Engineer: The target is the cold shock-like protein CspD from Alcanivoracaceae: MATGTVKWFNNAKGYGFVRPDEGGDDLFVHYSYIQEKGYKTLYTGQSVEYELLEASKGYHAVNLKPGAVPTTRRHRTGRRREREKSALST

The starting binder is a nanobody: QLQLQESGPGLVKPSETLSLTCTVSGGSDSDDIYIDSWIRQPPGKGLEWIGHILDGVLTEYNPSLENRVTISVDTSKNQFSLKLSSVTAADTAVYYCARRDISRRSPDSEDYRGQGTLVTVSS

Here is the predicted structure of the unmutated complex.
Amino acid sequence: MATGTVKWFNNAKGYGFVRPDEGGDDLFVHYSYIQEKGYKTLYTGQSVEYELLEASKGYHAVNLKPGAVPTTRRHRTGRRREREKSALST
Amino acid sequence: QLQLQESGPGLVKPSETLSLTCTVSGGSDSDDIYIDSWIRQPPGKGLEWIGHILDGVLTEYNPSLENRVTISVDTSKNQFSLKLSSVTAADTAVYYCARRDISRRSPDSEDYRGQGTLVTVSS
Repeated sequence: MATGTVKWFNNAKGYGFVRPDEGGDDLFVHYSYIQEKGYKTLYTGQSVEYELLEASKGYHAVNLKPGAVPTTRRHRTGRRREREKSALST
Repeated sequence: QLQLQESGPGLVKPSETLSLTCTVSGGSDSDDIYIDSWIRQPPGKGLEWIGHILDGVLTEYNPSLENRVTISVDTSKNQFSLKLSSVTAADTAVYYCARRDISRRSPDSEDYRGQGTLVTVSS
């Protein structure tokens, strides 16, 4: 189990990147990797635990367990519109 | 400029396996992360998500279909494929392949979809 910090997460599109605490390249995270009930979202600066998965174009942060939400952050973008429906809507 | 094209048989007999291939042509930026998806539209109904494969390794399927669906990638041919087993008339639909191209440098993405191909399940 590795640890890191959310670099950014786009709630409308359901993906983002995590910066590993140990250093190295940023890790891709998809909302489906998040092990949490209800709304699956991450916040910039949030601590996370995860497993590394080697993929064709780098590493992903999978089986991700979110930590405490940073109390100084307030994000008001349209994060919730696409989360429950992961299908492409076009 | 990416283009996606579905290919495969337009007619499949009941109980057999529906097999489609999406061929991606154009752009060659291999650093981006791809989410490759299959979607269908049955006659008179809305779009139904079948499933996707993330960056060639992680699959997620519509729970209503997951026992019959396999999505796979052939990176050497720049293709990804759908297999749907044990089809019935209810699987008749226009099938679309799609790719979400995610840049590592920004939160933006480019979304691409093929023209669609009709697959009819009939004796």

With each chain numbered sequentially, where do they meet?

Analyst: On a face built mostly from strands, where the target exposes aromatic W8, Y15, F17 and F28 among charged residues such as K7, K13, D26 and K57. The binder's CDR3 loop covers target W8 and Y15, CDR1 meets target F17, F28 and K57, and CDR2 lies by target Y33, A55, S56 and H60. All structures and binding effects here come from computation, not measurement.

Engineer: If D55N+P107D is made in the binder, would you expect stronger or weaker binding?

Analyst: Weaker, by prediction, so the start remains the working design. Binder D55 hydrogen-bonds to target S56 and H60, and binder P107 rests against target W8. The variant cannot be placed reliably, so neither replacement can be singled out.

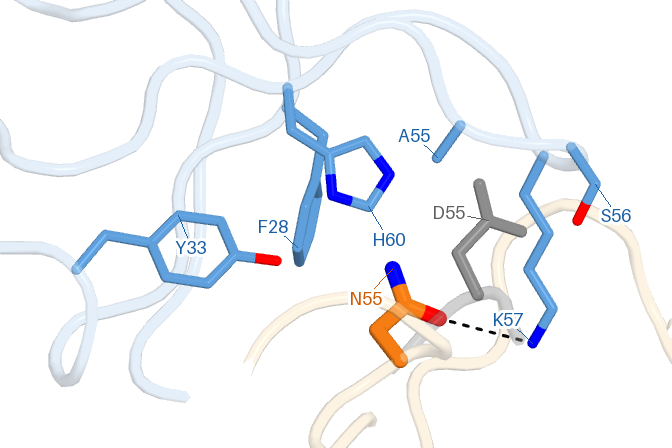
D55N beside target S56 and H60, with the old side chain gray, the new one orange and target residues blue. These views use one predicted model apiece and draw its polar contacts as dashes; the text follows the consensus of the predictions, so the two can differ.

Engineer: Does R104P+R105D+P107E lose or gain affinity relative to the working design?

Analyst: It gains a great deal of predicted affinity and becomes the working design. The pose shifts. Binder R104 reached the backbone of target K57; P104 instead makes backbone hydrogen bonds with target K7 and W8, still lying against F17. Binder D105 forms a salt bridge with target K7 where arginine had no steady partner, though it sits near the like-charged target D26. Binder E107 keeps the contact with target W8, its backbone bond moving from target Y15 to K13. The loop probably fits this edge better, but the replacements share the credit.

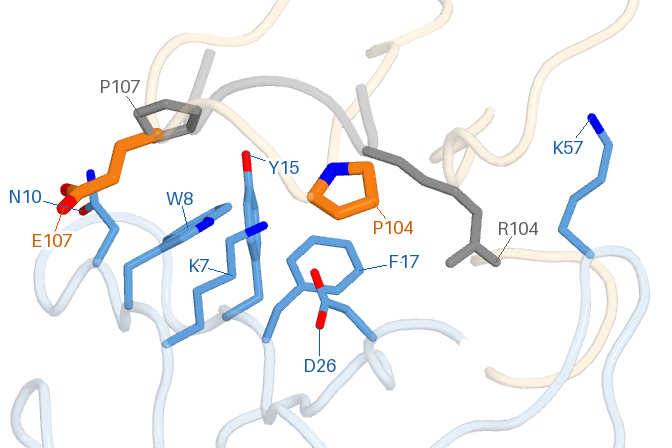
R104P and P107E with target K7, W8, N10 and F17.

Engineer: Is I33V+Y34L a gain, a loss or neutral for binding?

Analyst: A predicted gain, and both replacements carry forward. Binder V33 sits against target F17 and F28 as isoleucine did, while binder L34 settles against target K57, which tyrosine only grazed. Leucine may suit the lysine's hydrocarbon stem, though its effect is not isolated.

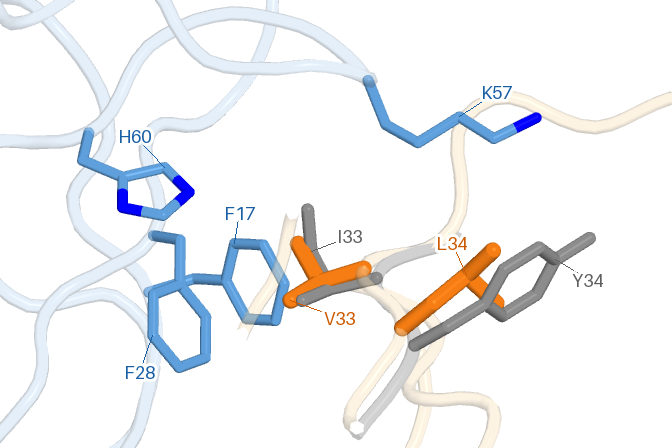
I33V and Y34L with target F17, F28 and K57.

Engineer: Would D32M+R100M+P104W make a stronger or weaker binder?

Analyst: Much weaker, as modelled. Binder W104 spreads over target F17, F28, K57 and G58 but lacks proline's backbone bonds to target K7 and W8. The pose shifts, and binder D55 loses its backbone bonds with target S56. Neither methionine finds a firm contact. The added nonpolar surface apparently cannot repay the lost bonds.

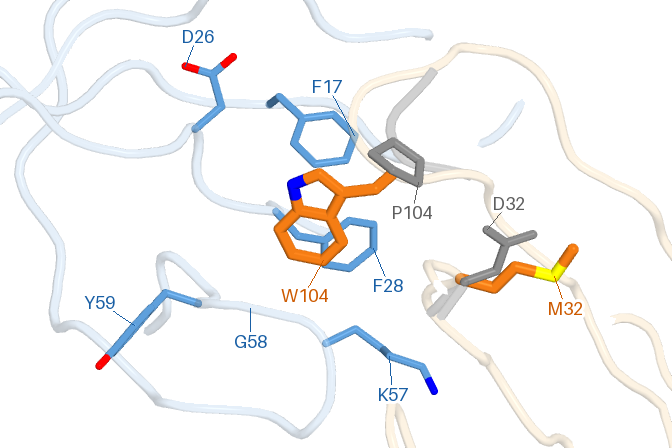
P104W and D32M near target F17, F28 and K57, with the old binder laid onto the new pose.

Engineer: Does affinity rise or fall with V57T+E107V+S109Q?

Analyst: Predicted affinity falls sharply. Binder V107 still meets target W8 but gives up glutamate's hydrogen bonds with target N10 and K13. Binder T57 stays against target L53 and A55, bringing a hydroxyl to a nonpolar patch, while binder position 109 remains peripheral. Either the lost bonds or that hydroxyl could be costly.

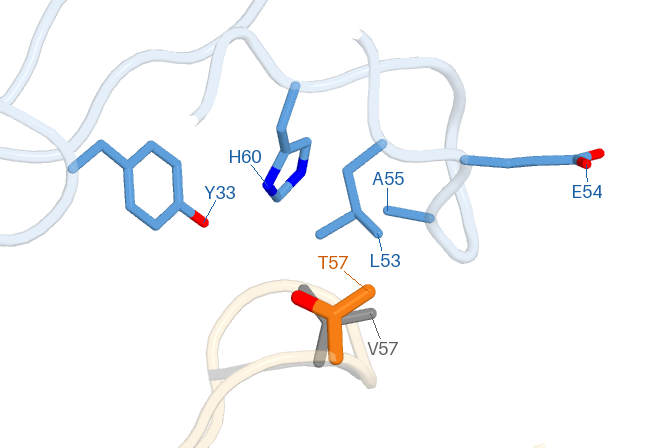
V57T beside target L53 and A55.

Engineer: How would you label D108Y: gain, loss or neutral?

Analyst: A computed loss. Binder D108 only brushes target K13, and tyrosine finds no lasting partner. Removing a negative charge near that lysine may matter, but the contacts explain little.

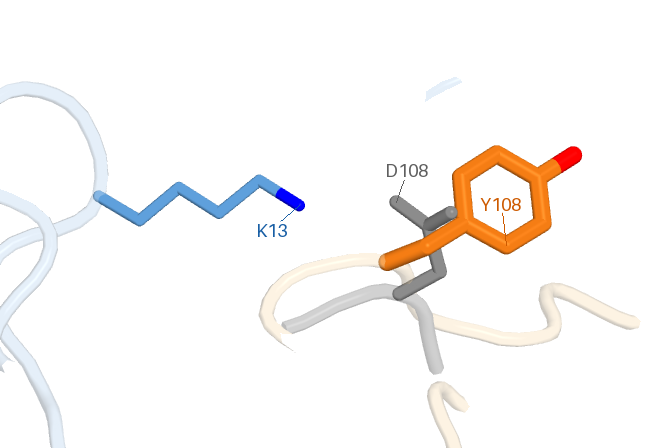
D108Y with target K13.

Engineer: With R100K+P104R+E107P, is binding stronger or weaker?

Analyst: Far weaker, in the prediction. Binder positions 104 and 107 return to their starting residues, losing the backbone bond to target W8 and the hydrogen bond to target N10, respectively. Binder R104 reaches the backbone of target D26 and K57, and binder K100 leans on target Y15, seemingly without making up the difference.

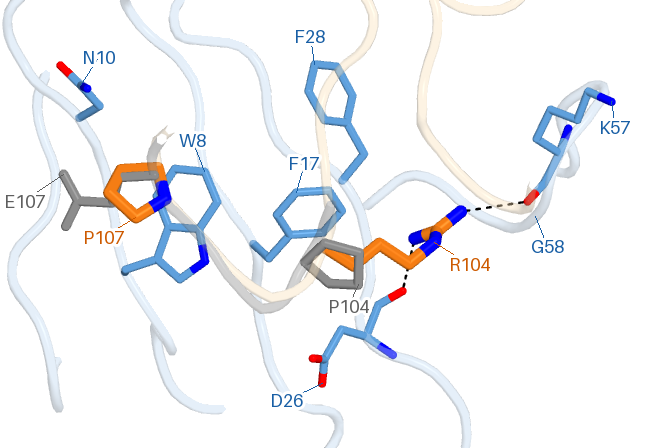
P104R and E107P with target W8, N10, D26 and K57.

Engineer: Does L54N+S103G+S109A gain or lose affinity?

Analyst: It is predicted to lose a lot. Binder L54 lies against target F28; asparagine trades that for a hydrogen bond to target Y33. Binder positions 103 and 109 make only glancing contact before and after. Lost nonpolar contact is a plausible cause, although glycine could also loosen CDR3.

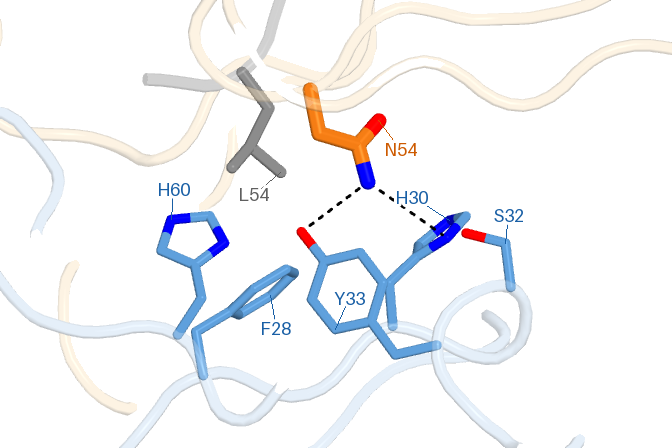
L54N among target F28, H30 and Y33.

Engineer: Gain, loss or neutral for D31K+L54I?

Analyst: A modelled gain, giving the next working design. Binder I54 preserves the nonpolar contact with target F28, and binder K31, like the aspartate, only skims target K57. Isoleucine's branching or the charge reversal might help, but the contacts show no clear reason; binder S30 even loses a backbone bond to target K57.

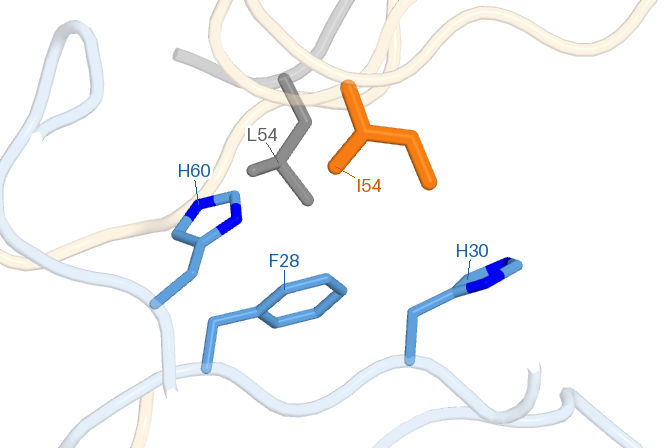
L54I with target F28, H30 and H60.

Engineer: Would you call R100E+P104E a stronger or weaker binder?

Analyst: A much weaker one, by computation. Binder E100 removes a like-charge pairing with target K13, but binder E104 creates one with target D26, despite keeping the backbone bonds to target K7 and W8. Repulsion and the loss of proline's rigidity may both contribute. Binder D55 also loses its backbone-to-backbone bond with target S56.

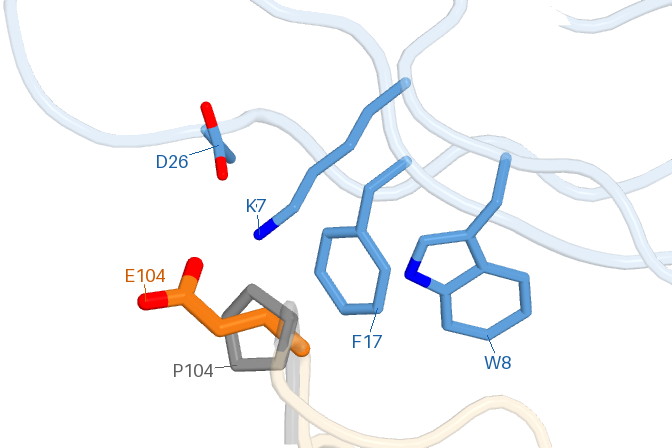
P104E with target K7, W8, F17 and D26.

Engineer: Is affinity lost or gained with G56T+E107W?

Analyst: Lost, by a large predicted margin. Binder T56 adds a hydrogen bond to target S56. Binder W107 lies against target W8 and N10 and makes a backbone bond to Y15, but glutamate's bonds to target N10 and K13 disappear. The pose shifts, and binder D55 loses its backbone-to-backbone bond with target S56, suggesting that the extra bulk unsettles the fit.

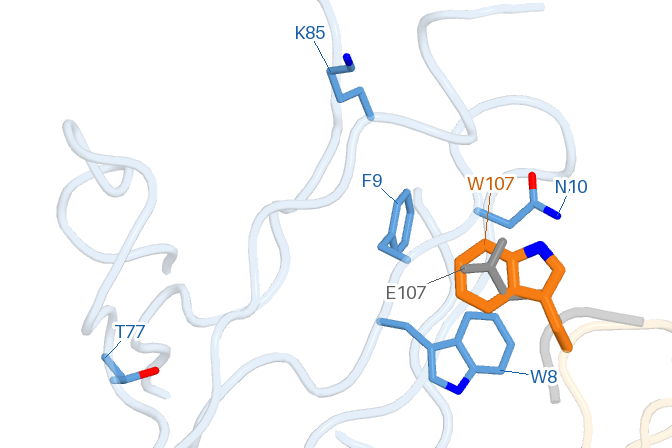
E107W near target W8, F9 and N10.

Engineer: Which label fits D111Y: gain, loss or neutral?

Analyst: Loss, as predicted. Binder D111 has no stable target contact, and tyrosine merely grazes target A87. Binder P104 also slips away from target D26, but the cause remains unclear.

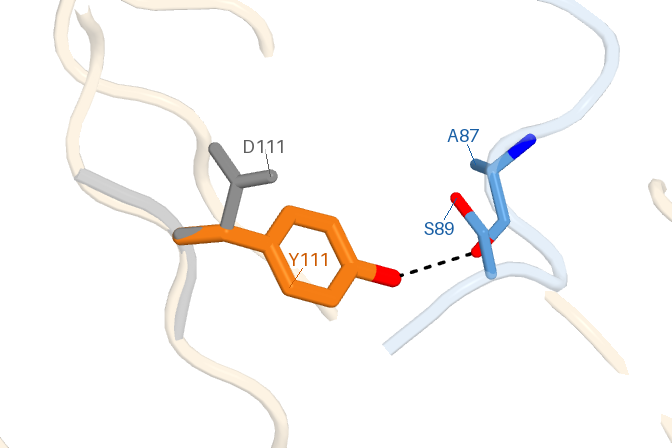
D111Y near target A87 and S89, with the old binder laid onto the new pose.

Engineer: If D55T is made alone, is the result stronger or weaker?

Analyst: Weaker in the model. Binder D55 nestles among target A55, K57 and H60, with backbone bonds to S56 and a hydrogen bond to H60. Threonine retains only the contact with target K57. This lone replacement suggests that aspartate's shape and carboxylate hold that network together.

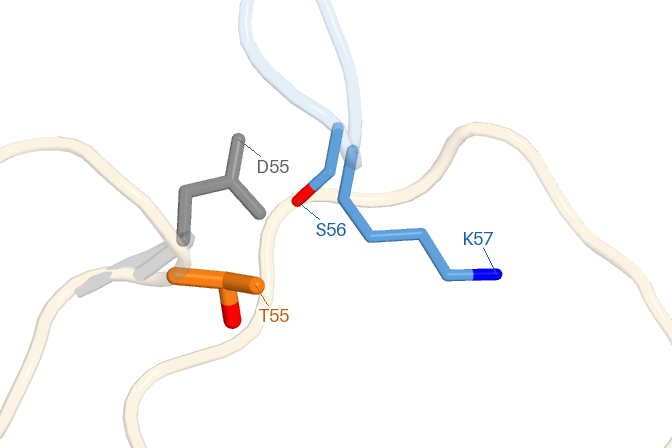
D55T beside target S56 and K57, with the old binder laid onto the new pose.

Engineer: Does I35R lose or gain affinity?

Analyst: It gains predicted affinity and joins the working design. Arginine has less contact with target Y15 than isoleucine did, but nearby residues engage: binder R100 hydrogen-bonds to target Y15, binder S109 gains a backbone bond to target K13, and binder I102 exchanges target W8 for F28. The benefit may be indirect, through the seating of CDR3.

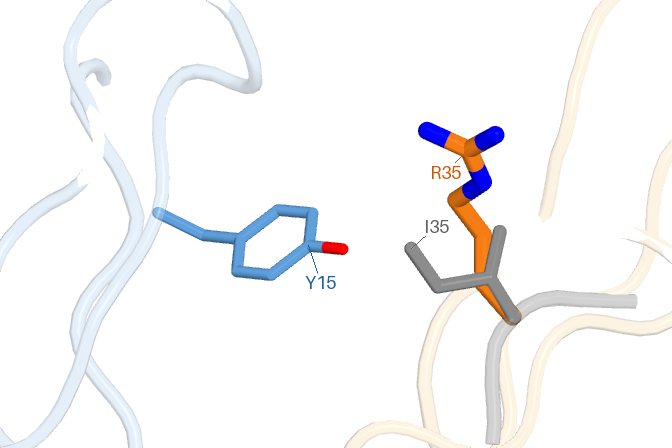
I35R with target Y15.

Engineer: Is P104V a gain, a loss or neutral?

Analyst: A large computed loss. Binder P104 makes backbone bonds with target K7 and W8 and touches F17 and D26; valine only brushes target W8. Binder I102 also loses target F17, and binder R100 its bond to target Y15. Since valine is similar in size and also nonpolar, proline's ring probably matters by shaping the loop.

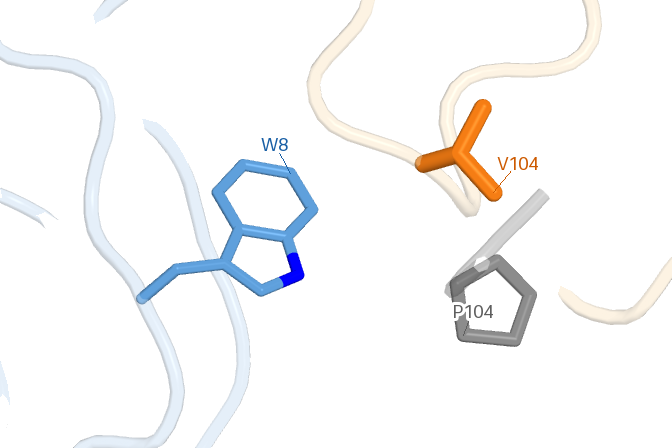
P104V near target W8, with the old binder laid onto the new pose.

Engineer: Would R100K+E107P bind more strongly or more weakly?

Analyst: More weakly, the prediction says. Binder K100 escapes the like-charge pairing with target K13 but loses the hydrogen bond to target Y15. Binder P107 keeps target W8 without bonding to N10 or K13, and binder S109 also lets go of target K13. Those missing polar links are a likely cause.

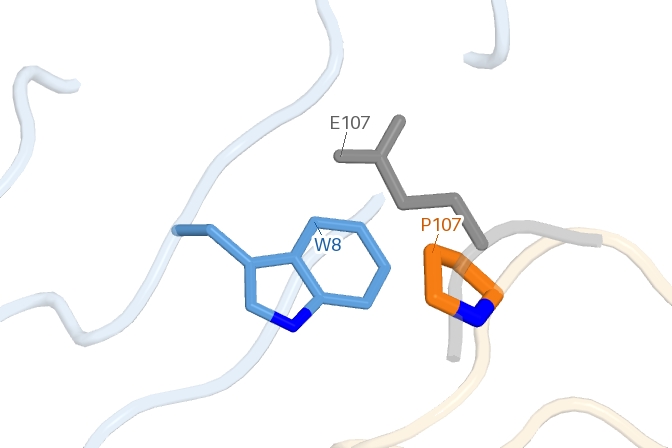
E107P beside target W8, with the old binder laid onto the new pose.

Engineer: Does D55W+S109W gain or lose affinity against the working design?

Analyst: It loses heavily, by prediction. Binder D55 bonds to target S56 and H60, and binder S109 to target K13 and Y15. Tryptophan may be too bulky for either polar site, but the variant has no dependable placement to confirm that.

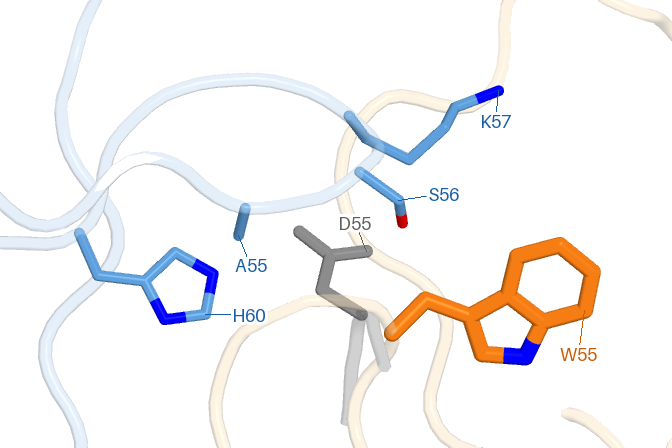
D55W near target A55, S56, K57 and H60, with the variant laid onto the earlier design's pose.

Engineer: Which design comes out best overall?

Analyst: The one carrying D31K+I33V+Y34L+I35R+L54I+R104P+R105D+P107E, predicted to bind far better than the start, with a confidently modelled interface: QLQLQESGPGLVKPSETLSLTCTVSGGSDSKDVLRDSWIRQPPGKGLEWIGHIIDGVLTEYNPSLENRVTISVDTSKNQFSLKLSSVTAADTAVYYCARRDISPDSEDSEDYRGQGTLVTVSS

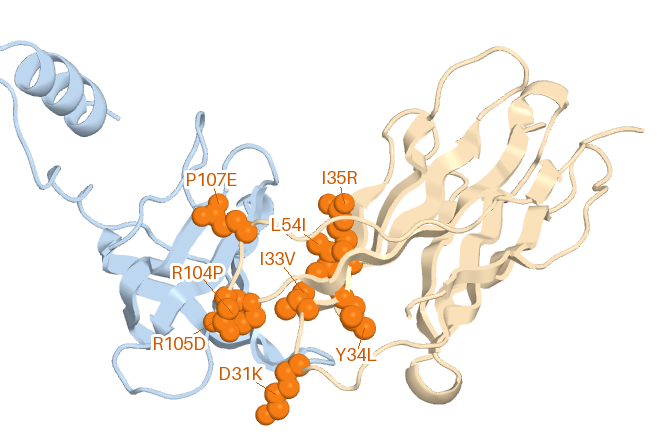
The final complex, with the target pale blue, the binder pale orange and side chains that differ from the start as orange spheres.

Engineer: What does this target want from a binder?

Analyst: The predictions favor modest nonpolar side chains over its aromatic face: binder V33, I54 and I102 together cover target Y15, F17 and F28. Around them, binder L34 meets target K57, binder V57 meets target L53 and A55, and binder L58 meets target H30 and Y33.

At the edges, they favor precise polar contacts. Binder D55 anchors CDR2 to target S56 and H60. In CDR3, binder P104 supports backbone bonds to target K7 and W8, binder D105 pairs with target K7, and binder E107 engages target W8, N10 and K13. Binder R35 seems to help R100 and S109 bond to target Y15 and K13.

They disfavor replacing binder P104 or D55, or putting tyrosine in place of binder D108 or D111. Variants that replace binder E107, make binder positions 54 or 57 polar, or introduce tryptophan also fare worse, though that evidence comes only from combined replacements.